# Nanobody variants against ferrous iron transport protein A

The target is a bacterial ferrous iron transport protein A.

Target sequence: MVIENKDLKSDSKPRTVAEMGCGECATICKLSGEHLGQNSPCIKLLELGFTPGQLVTIIAKSPFQDPVAVCVRGTVIALRKQEAECIQV

Starting nanobody, numbered sequentially along the chain: QVQLQESGGGLVQAGGSLRLSCAASGRTLGNYLIGWYRQAPGKERELVATILSESNIHYADSVRGRFTIARDNAKNTVYLQMNSLNPEDTAVYYCNALDMGSSESFTPTYWGQGTQVTVSS

The predicted pose of the binder on its target:
Amino acid sequence: MVIENKDLKSDSKPRTVAEMGCGECATICKLSGEHLGQNSPCIKLLELGFTPGQLVTIIAKSPFQDPVAVCVRGTVIALRKQEAECIQV
Amino acid sequence: QVQLQESGGGLVQAGGSLRLSCAASGRTLGNYLIGWYRQAPGKERELVATILSESNIHYADSVRGRFTIARDNAKNTVYLQMNSLNPEDTAVYYCNALDMGSSESFTPTYWGQGTQVTVSS
Repeated sequence: MVIENKDLKSDSKPRTVAEMGCGECATICKLSGEHLGQNSPCIKLLELGFTPGQLVTIIAKSPFQDPVAVCVRGTVIALRKQEAECIQV
Repeated sequence: QVQLQESGGGLVQAGGSLRLSCAASGRTLGNYLIGWYRQAPGKERELVATILSESNIHYADSVRGRFTIARDNAKNTVYLQMNSLNPEDTAVYYCNALDMGSSESFTPTYWGQGTQVTVSS
């Protein structure tokens, strides 16, 4: 399907971990936090195991949806909303 | 600072039951996601179960229906009831606390020392 390779213009916004529901599992496509500048969390996220191709699972969300607890490589990590928005799935 | 102490491990025959306890000190566990993990010899550590609240519990597929996680806020303790144990459940079990009430990024997690569970056939 060429549309997926070229992305539909009308709905091409990438989905991120921030939009995943509890219990949902997905594969990381890439990290994108360039808009956050030099203090982007992407390097730290990579160090924690959030790498392209890795499965992630939403374990729990706080009552205000921030932070979200995410399982990656068998370890659960609490991500702030801004950090979760950097992880495209 | 949260300090965690696991107890309740031991040797049990297949089909048996054990209850693990994770007692916390230093802070109350009210805003923490508490998890049980296990690591068998030669294997990577894996998540077993987590609890944030009575309505917010997660189980690994391998233990669903056999293990039950519960929290006693008055005792600041989380329990893992393990039923219908089989030899594949043999591992060191670790308790972990993750602060879900912090506004800081990448908050540290706290680990207990672990308790051995051995299931003999």

All structures and outcomes here are computed, with each effect judged from a predicted interface and none measured in the laboratory.

## T50->W + D99->F + S103->D

This variant gives a large predicted loss. In the parent sequence, initially the starting nanobody, CDR2 residue T50 packs against target I59, while D99 and S103 in CDR3 only graze target A78 and R80. The variant cannot be placed reliably on the target. Tryptophan may crowd I59, but its effect cannot be separated from the other edits.

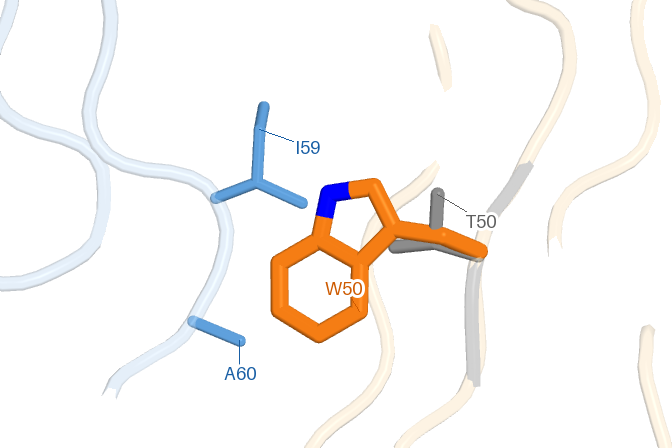
T50->W near target I59 and A60, with the variant laid onto the earlier pose (old side chain gray, new orange, target blue). Here and below, any dashes link polar atoms that lie close in one sampled model; the description keeps to bonds found in a majority of the models.

## L29->I + L52->G + E54->D

The modelled interaction gets weaker. Binder positions 29 and 54 make no stable contact before or after. Glycine removes the light touch of L52 on target A60 and K61, and binder N56 loses its hydrogen bond to the K61 backbone, although binder M100 now packs on K61. A more flexible CDR2 may hold N56 less well.

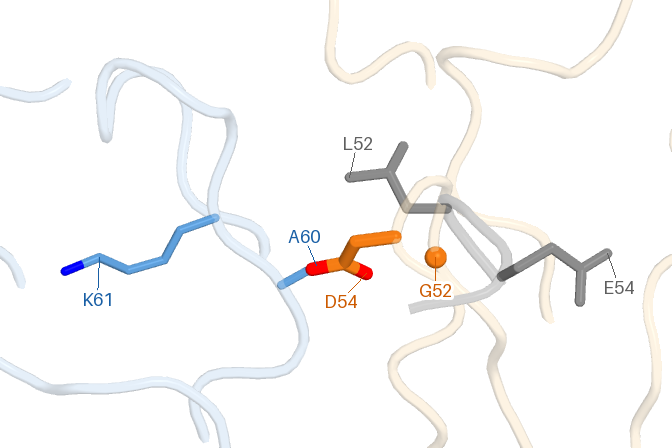
L52->G and E54->D with target A60 and K61.

## L52->T + H58->D + D99->N

A large predicted loss follows. Binder H58 rests on target I59, whereas aspartate only brushes target G23. T52 barely reaches target A60, and N99 has no steady partner. Hydrogen bonds from binder N56 to the target K61 backbone and from the binder S102 backbone to target R80 also disappear, suggesting that both loops sit less securely.

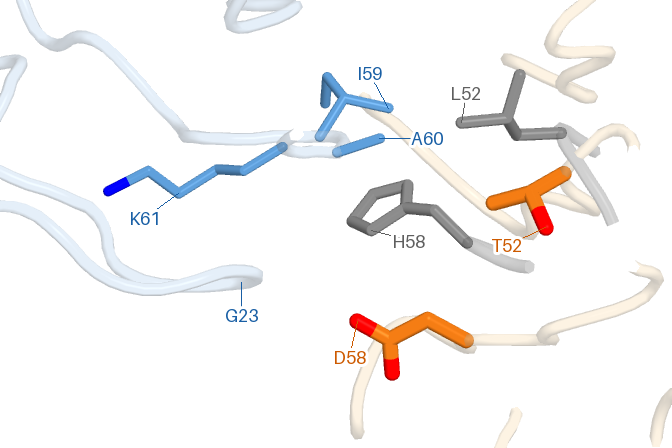
L52->T and H58->D with target G23, I59, A60 and K61.

## L33->E + T50->D + L98->F

The modelled interaction gets much weaker, and no reliable pose emerges. In the parent sequence, CDR1 residue L33 lies lightly against target I59, A60, A69 and V76. T50 packs on target I59, and CDR3 residue L98 on target V76, I77 and A78. Carboxylates are costly to bury against such nonpolar strands, which could explain the result, though the larger F98 may contribute.

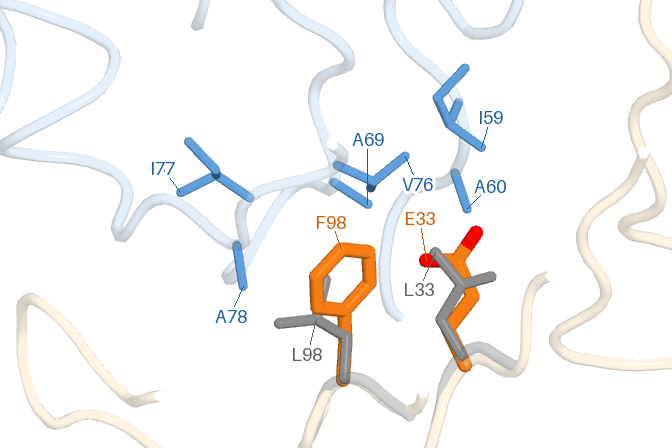
L98->F and L33->E with target I59, A60, A69, V76, I77 and A78, the variant laid onto the earlier pose.

## H58->A + F106->Y

This pair brings a predicted loss. Alanine gives up the packing of H58 on target I59, and binder framework residue L47 also leaves I59, although binder L52 gains target A60. F106 in CDR3 packs on the target's helical residues K44, L45, L48 and E83, and tyrosine keeps all but L45. Either reduction in nonpolar contact could matter.

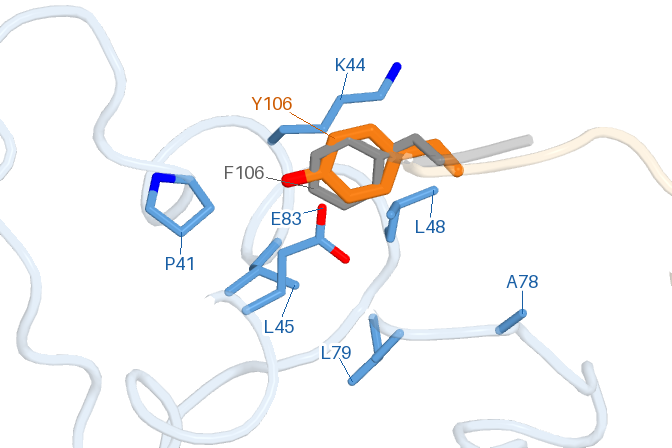
F106->Y with target P41, K44, L45, L48, A78, L79 and E83.

## N56->Q + T109->Q

The modelled interaction gets stronger, and this variant becomes the parent sequence. In CDR2, Q56 keeps the hydrogen bond to the target K61 backbone and adds packing on target A60, as does binder L52. In CDR3, T109 only skims target V76, but Q109 hydrogen-bonds to its backbone. The longer side chains appear to reach the target strands better. The binder S102 backbone loses its bond to target R80.

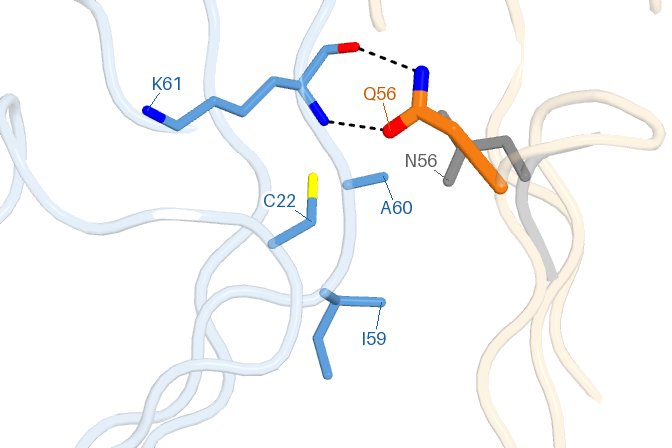
N56->Q with target C22, I59, A60 and K61.

## L98->H + S105->R

The outcome is a predicted loss. H98 hydrogen-bonds to the target V76 backbone but drops leucine's packing on target I77, and binder Q109 loses its own bond to V76. R105 replaces serine's hydrogen bond to target E83 with a salt bridge and also bonds to the target N39 backbone. These polar gains may not repay burying histidine on a nonpolar strand.

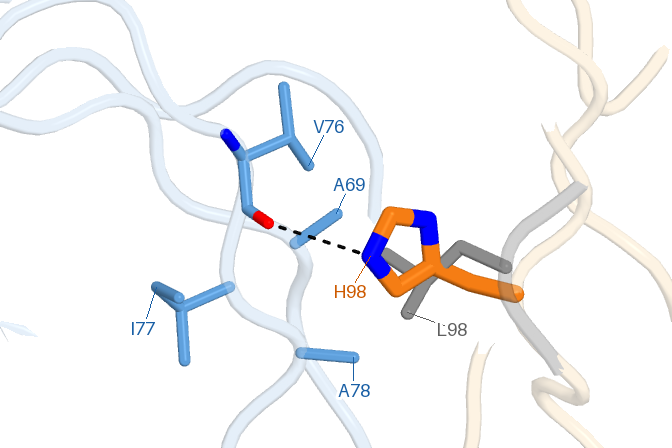
L98->H with target A69, V76, I77 and A78.

## L33->W + S105->Q + Q109->I

These edits cause a large predicted loss, with no dependable pose. Isoleucine cannot make the side-chain hydrogen bond from Q109 to the target V76 backbone, and glutamine replaces the serine bonded to target E83. Tryptophan may also overfill the space that L33 occupies beside target I59 and V76.

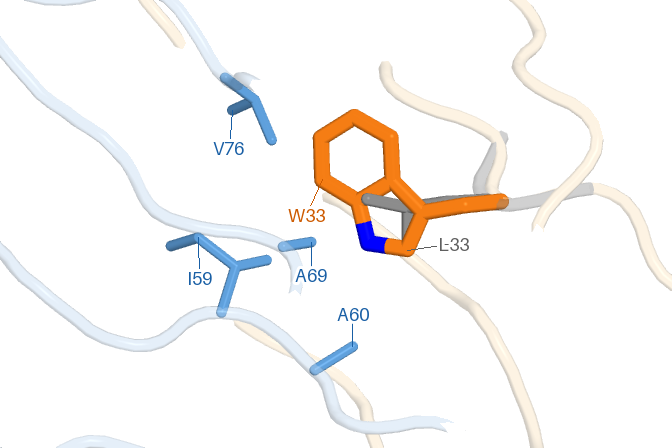
L33->W with target I59, A60, A69 and V76, the variant laid onto the earlier pose.

## S105->Y + F106->D

The modelled interaction weakens. In the parent sequence, F106 covers target P41, K44, L45, L48 and E83, while aspartate holds none of them. Y105 packs on target R80 instead of bonding to E83, and binder L98 and Q109 lose contacts with target V76. CDR3 seems to shift without its aromatic anchor, and new backbone bonds to R80 do not compensate.

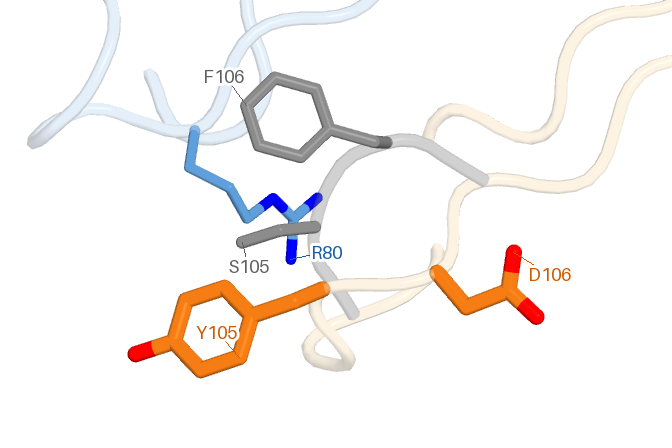
F106->D and S105->Y with target R80, the old binder laid onto the new pose.

## L98->F + S103->E

A large predicted loss results. F98 packs on target V76, I77 and A78 as leucine does, and E103 keeps serine's backbone hydrogen bond to target R80 without forming a salt bridge. The contacts do not explain this outcome.

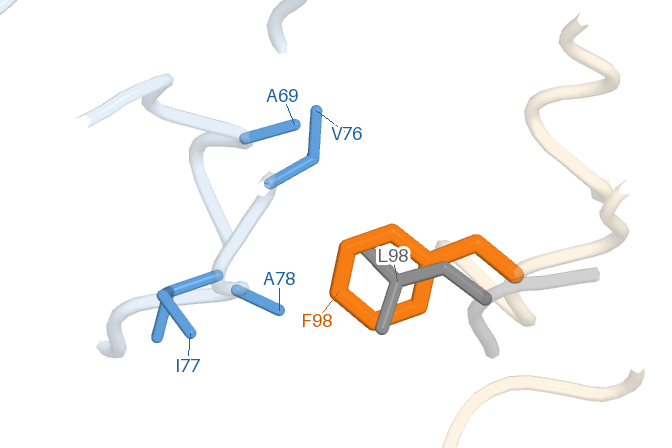
L98->F with target A69, V76, I77 and A78.

## S53->D + S103->Q + T107->I

This variant gives a predicted gain and is carried forward as the parent sequence. T107 has no steady contact, whereas isoleucine packs on target P67 and A78. Q103 keeps its backbone bond to target R80 and adds one through its side chain. Position 53 stays off the interface, so the CDR3 edits are the likelier contributors.

Binder framework residue Y37 now packs on target T75 and bonds to the V76 backbone, and the binder F106 backbone bonds to target E83. Binder S105 and Q109 lose their bonds to E83 and V76, respectively.

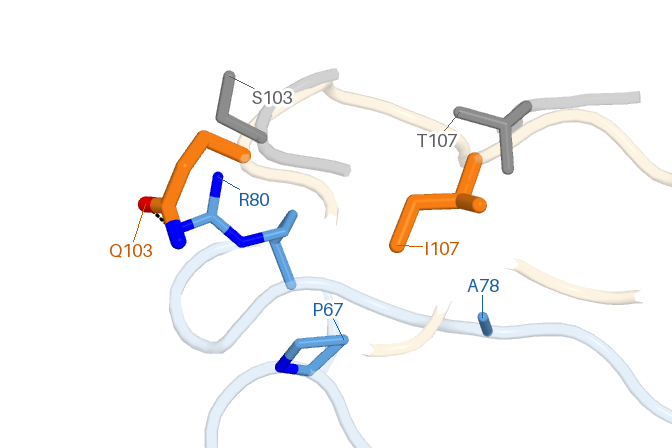
T107->I and S103->Q with target P67, A78 and R80.

## M100->T + S105->F

The modelled interaction gets much weaker. The long, flexible M100 of CDR3 spreads over target K61, P67, V68 and A69, while threonine only grazes S62 and P67. F105 adds packing on target E83 and binder Q109 regains its V76 bond, but binder Y37 leaves target T75. Losing methionine's reach is a plausible main cause.

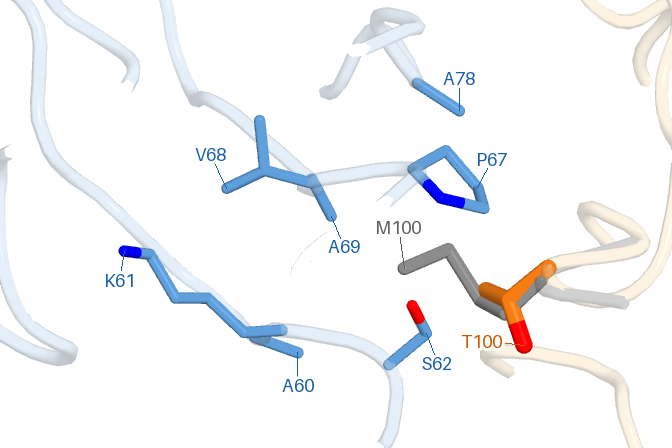
M100->T with target A60, K61, S62, P67, V68, A69 and A78.

## L33->G + S102->E

The result is a large predicted loss, and the binder has no trustworthy placement. Both original residues touch the target only lightly, L33 near I59 and V76, and S102 near P67 and R80. Glutamate, tryptophan and glycine at 33 all accompany an unresolved pose, so leucine may support the binding face, though it is never changed alone.

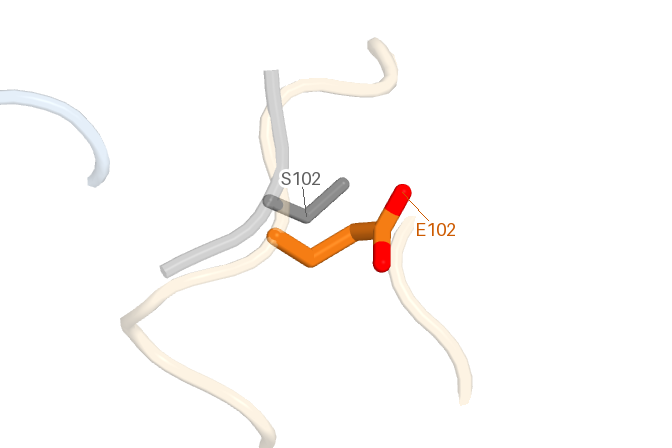
S102->E, with no target residue close enough to draw.

## L52->F + Q56->R + Q103->S

Together these give a predicted loss. F52 extends leucine's packing on target A60 to S62. R56 keeps the bond to the target K61 backbone but loses glutamine's packing on A60. S103 gives up its bonds to target R80, which the binder backbone at S102 and E104 engages instead. Removing the glutamines may outweigh any benefit from the ring.

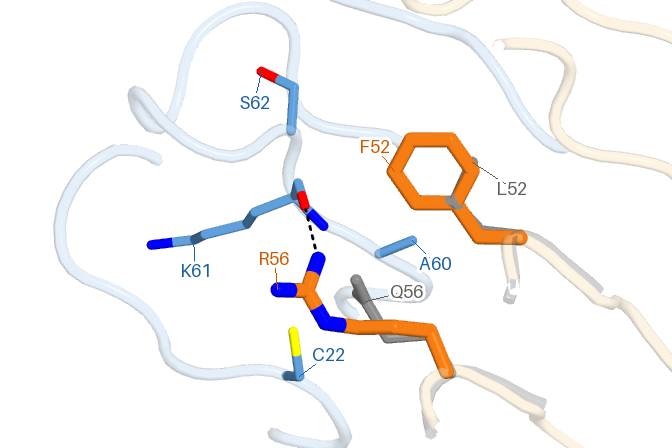
L52->F and Q56->R with target C22, A60, K61 and S62.

## S102->Y + F106->W + Q109->W

The modelled interaction weakens sharply. W106 retains only target L48 from the helical patch that phenylalanine covers, and loses the backbone bond to target E83. Y102 hardly touches target P67, W109 packs on target V76, and binder Y37 leaves target T75. The bicyclic ring at 106 may be too large to seat properly.

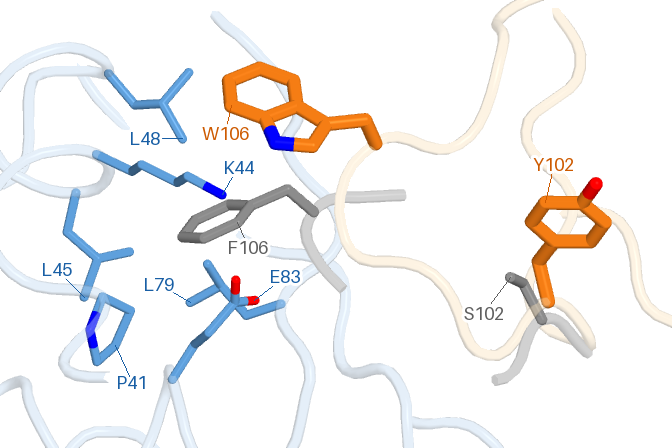
F106->W and S102->Y with target P41, K44, L45, L48, L79 and E83.

## H58->Y + S102->N + F106->Y

This combination yields a large predicted loss. Y58 preserves packing on target I59, and the N102 backbone bonds to target R80 as that of binder Q103 lets go. Y106 has no stable contact, and binder Y37 and L98 lose packing on target T75 and V76. Tyrosine at 106 kept most contacts earlier, so its hydroxyl alone probably does not explain this disruption.

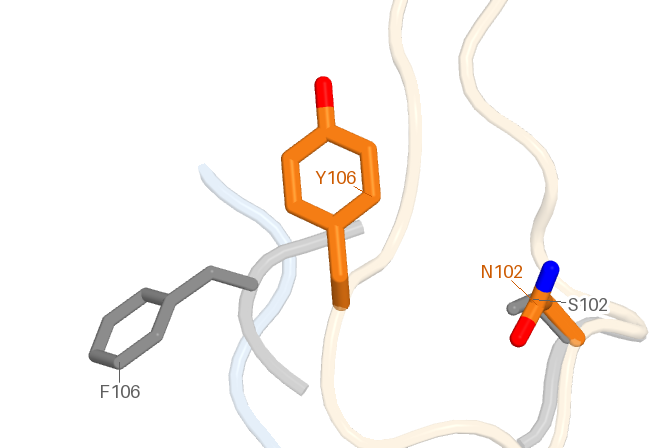
F106->Y and S102->N, the old binder laid onto the new pose, with no target residue close enough to draw.

## Q56->D + Q103->E

The modelled interaction gets weaker. Aspartate is shorter than glutamine and lacks its amide donor, and D56 loses both the target K61 backbone bond and packing on A60. E103 barely meets target R80 despite their opposite charges. Binder L52 and M100 also lose target A60 and V68, respectively. Neutral amides seem better suited to both sites.

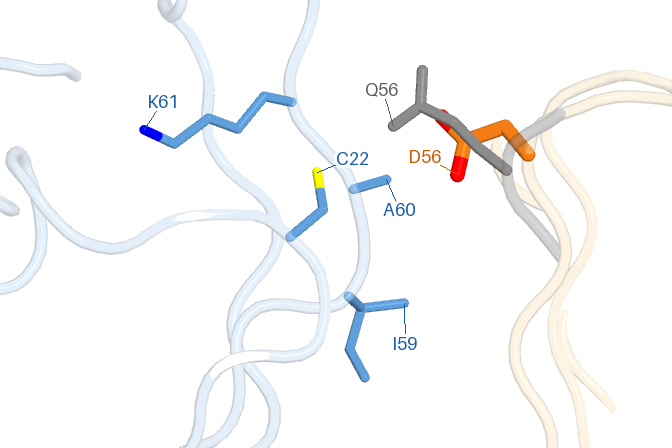
Q56->D with target C22, I59, A60 and K61.

## L29->I + L52->F + L98->I

These edits bring a predicted gain and are kept. F52 again packs on target A60 and S62, now with both Q56 and Q103 in place. I98 keeps target V76 but gives up A78, and I29 remains off the interface. Binder L33, Q56 and M100 gain packing on target I59, C22 and A60, respectively, suggesting a closer fit around that strand, though no edit can take sole credit.

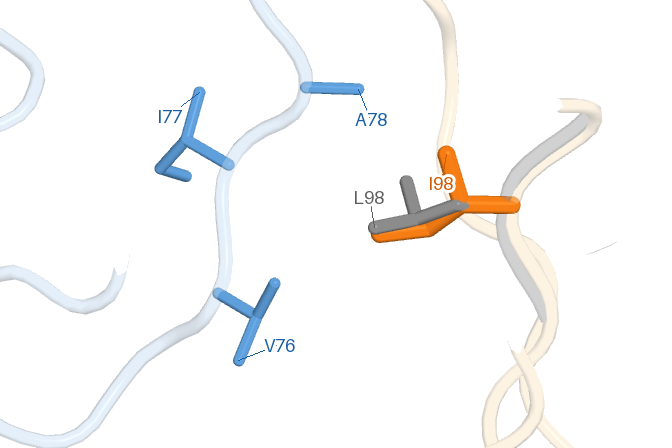
L98->I with target V76, I77 and A78.

## Overall best design

The best design carries L29->I + L52->F + S53->D + N56->Q + L98->I + S103->Q + T107->I + T109->Q. It shows a large predicted gain over the start and a confidently modelled interface.

Final sequence: QVQLQESGGGLVQAGGSLRLSCAASGRTIGNYLIGWYRQAPGKERELVATIFDESQIHYADSVRGRFTIARDNAKNTVYLQMNSLNPEDTAVYYCNAIDMGSQESFIPQYWGQGTQVTVSS

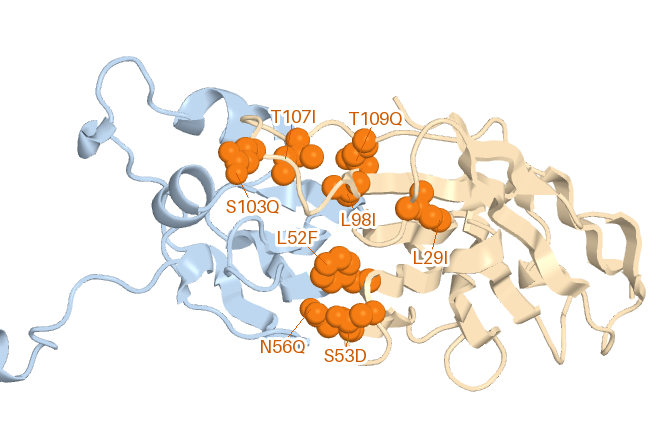
The final complex, with the target pale blue, the binder pale orange and side chains that differ from the start as orange spheres.

## What the predictions favor

The predictions favor close packing on the target's nonpolar strands, supported by neutral hydrogen bonds to its backbone. Binder L33, T50 and H58 cover target I59, while L47 and a medium-sized aliphatic residue at 98 cover V76. F52 lies on target A60 and S62, the long M100 spans A60, K61 and P67 to A69, and I107 meets P67, A78 and R80. On the target's helical patch around L45 and L48, phenylalanine is the preferred residue at binder position 106.

Glutamine suits binder positions 56, 103 and 109, which bond to target K61, R80 and V76, respectively, with 103 using its backbone in the final model. Framework Y37 also bonds to the V76 backbone.

The predictions disfavor acidic residues facing the nonpolar strands, tryptophan at 33 or 50, rings at 98, a short residue at 100, and replacing F106 or the small S102 and S105. Variants offering opposite charges to target R80 or E83 also fare worse. Because every variant combines edits, these preferences are inferences about individual positions.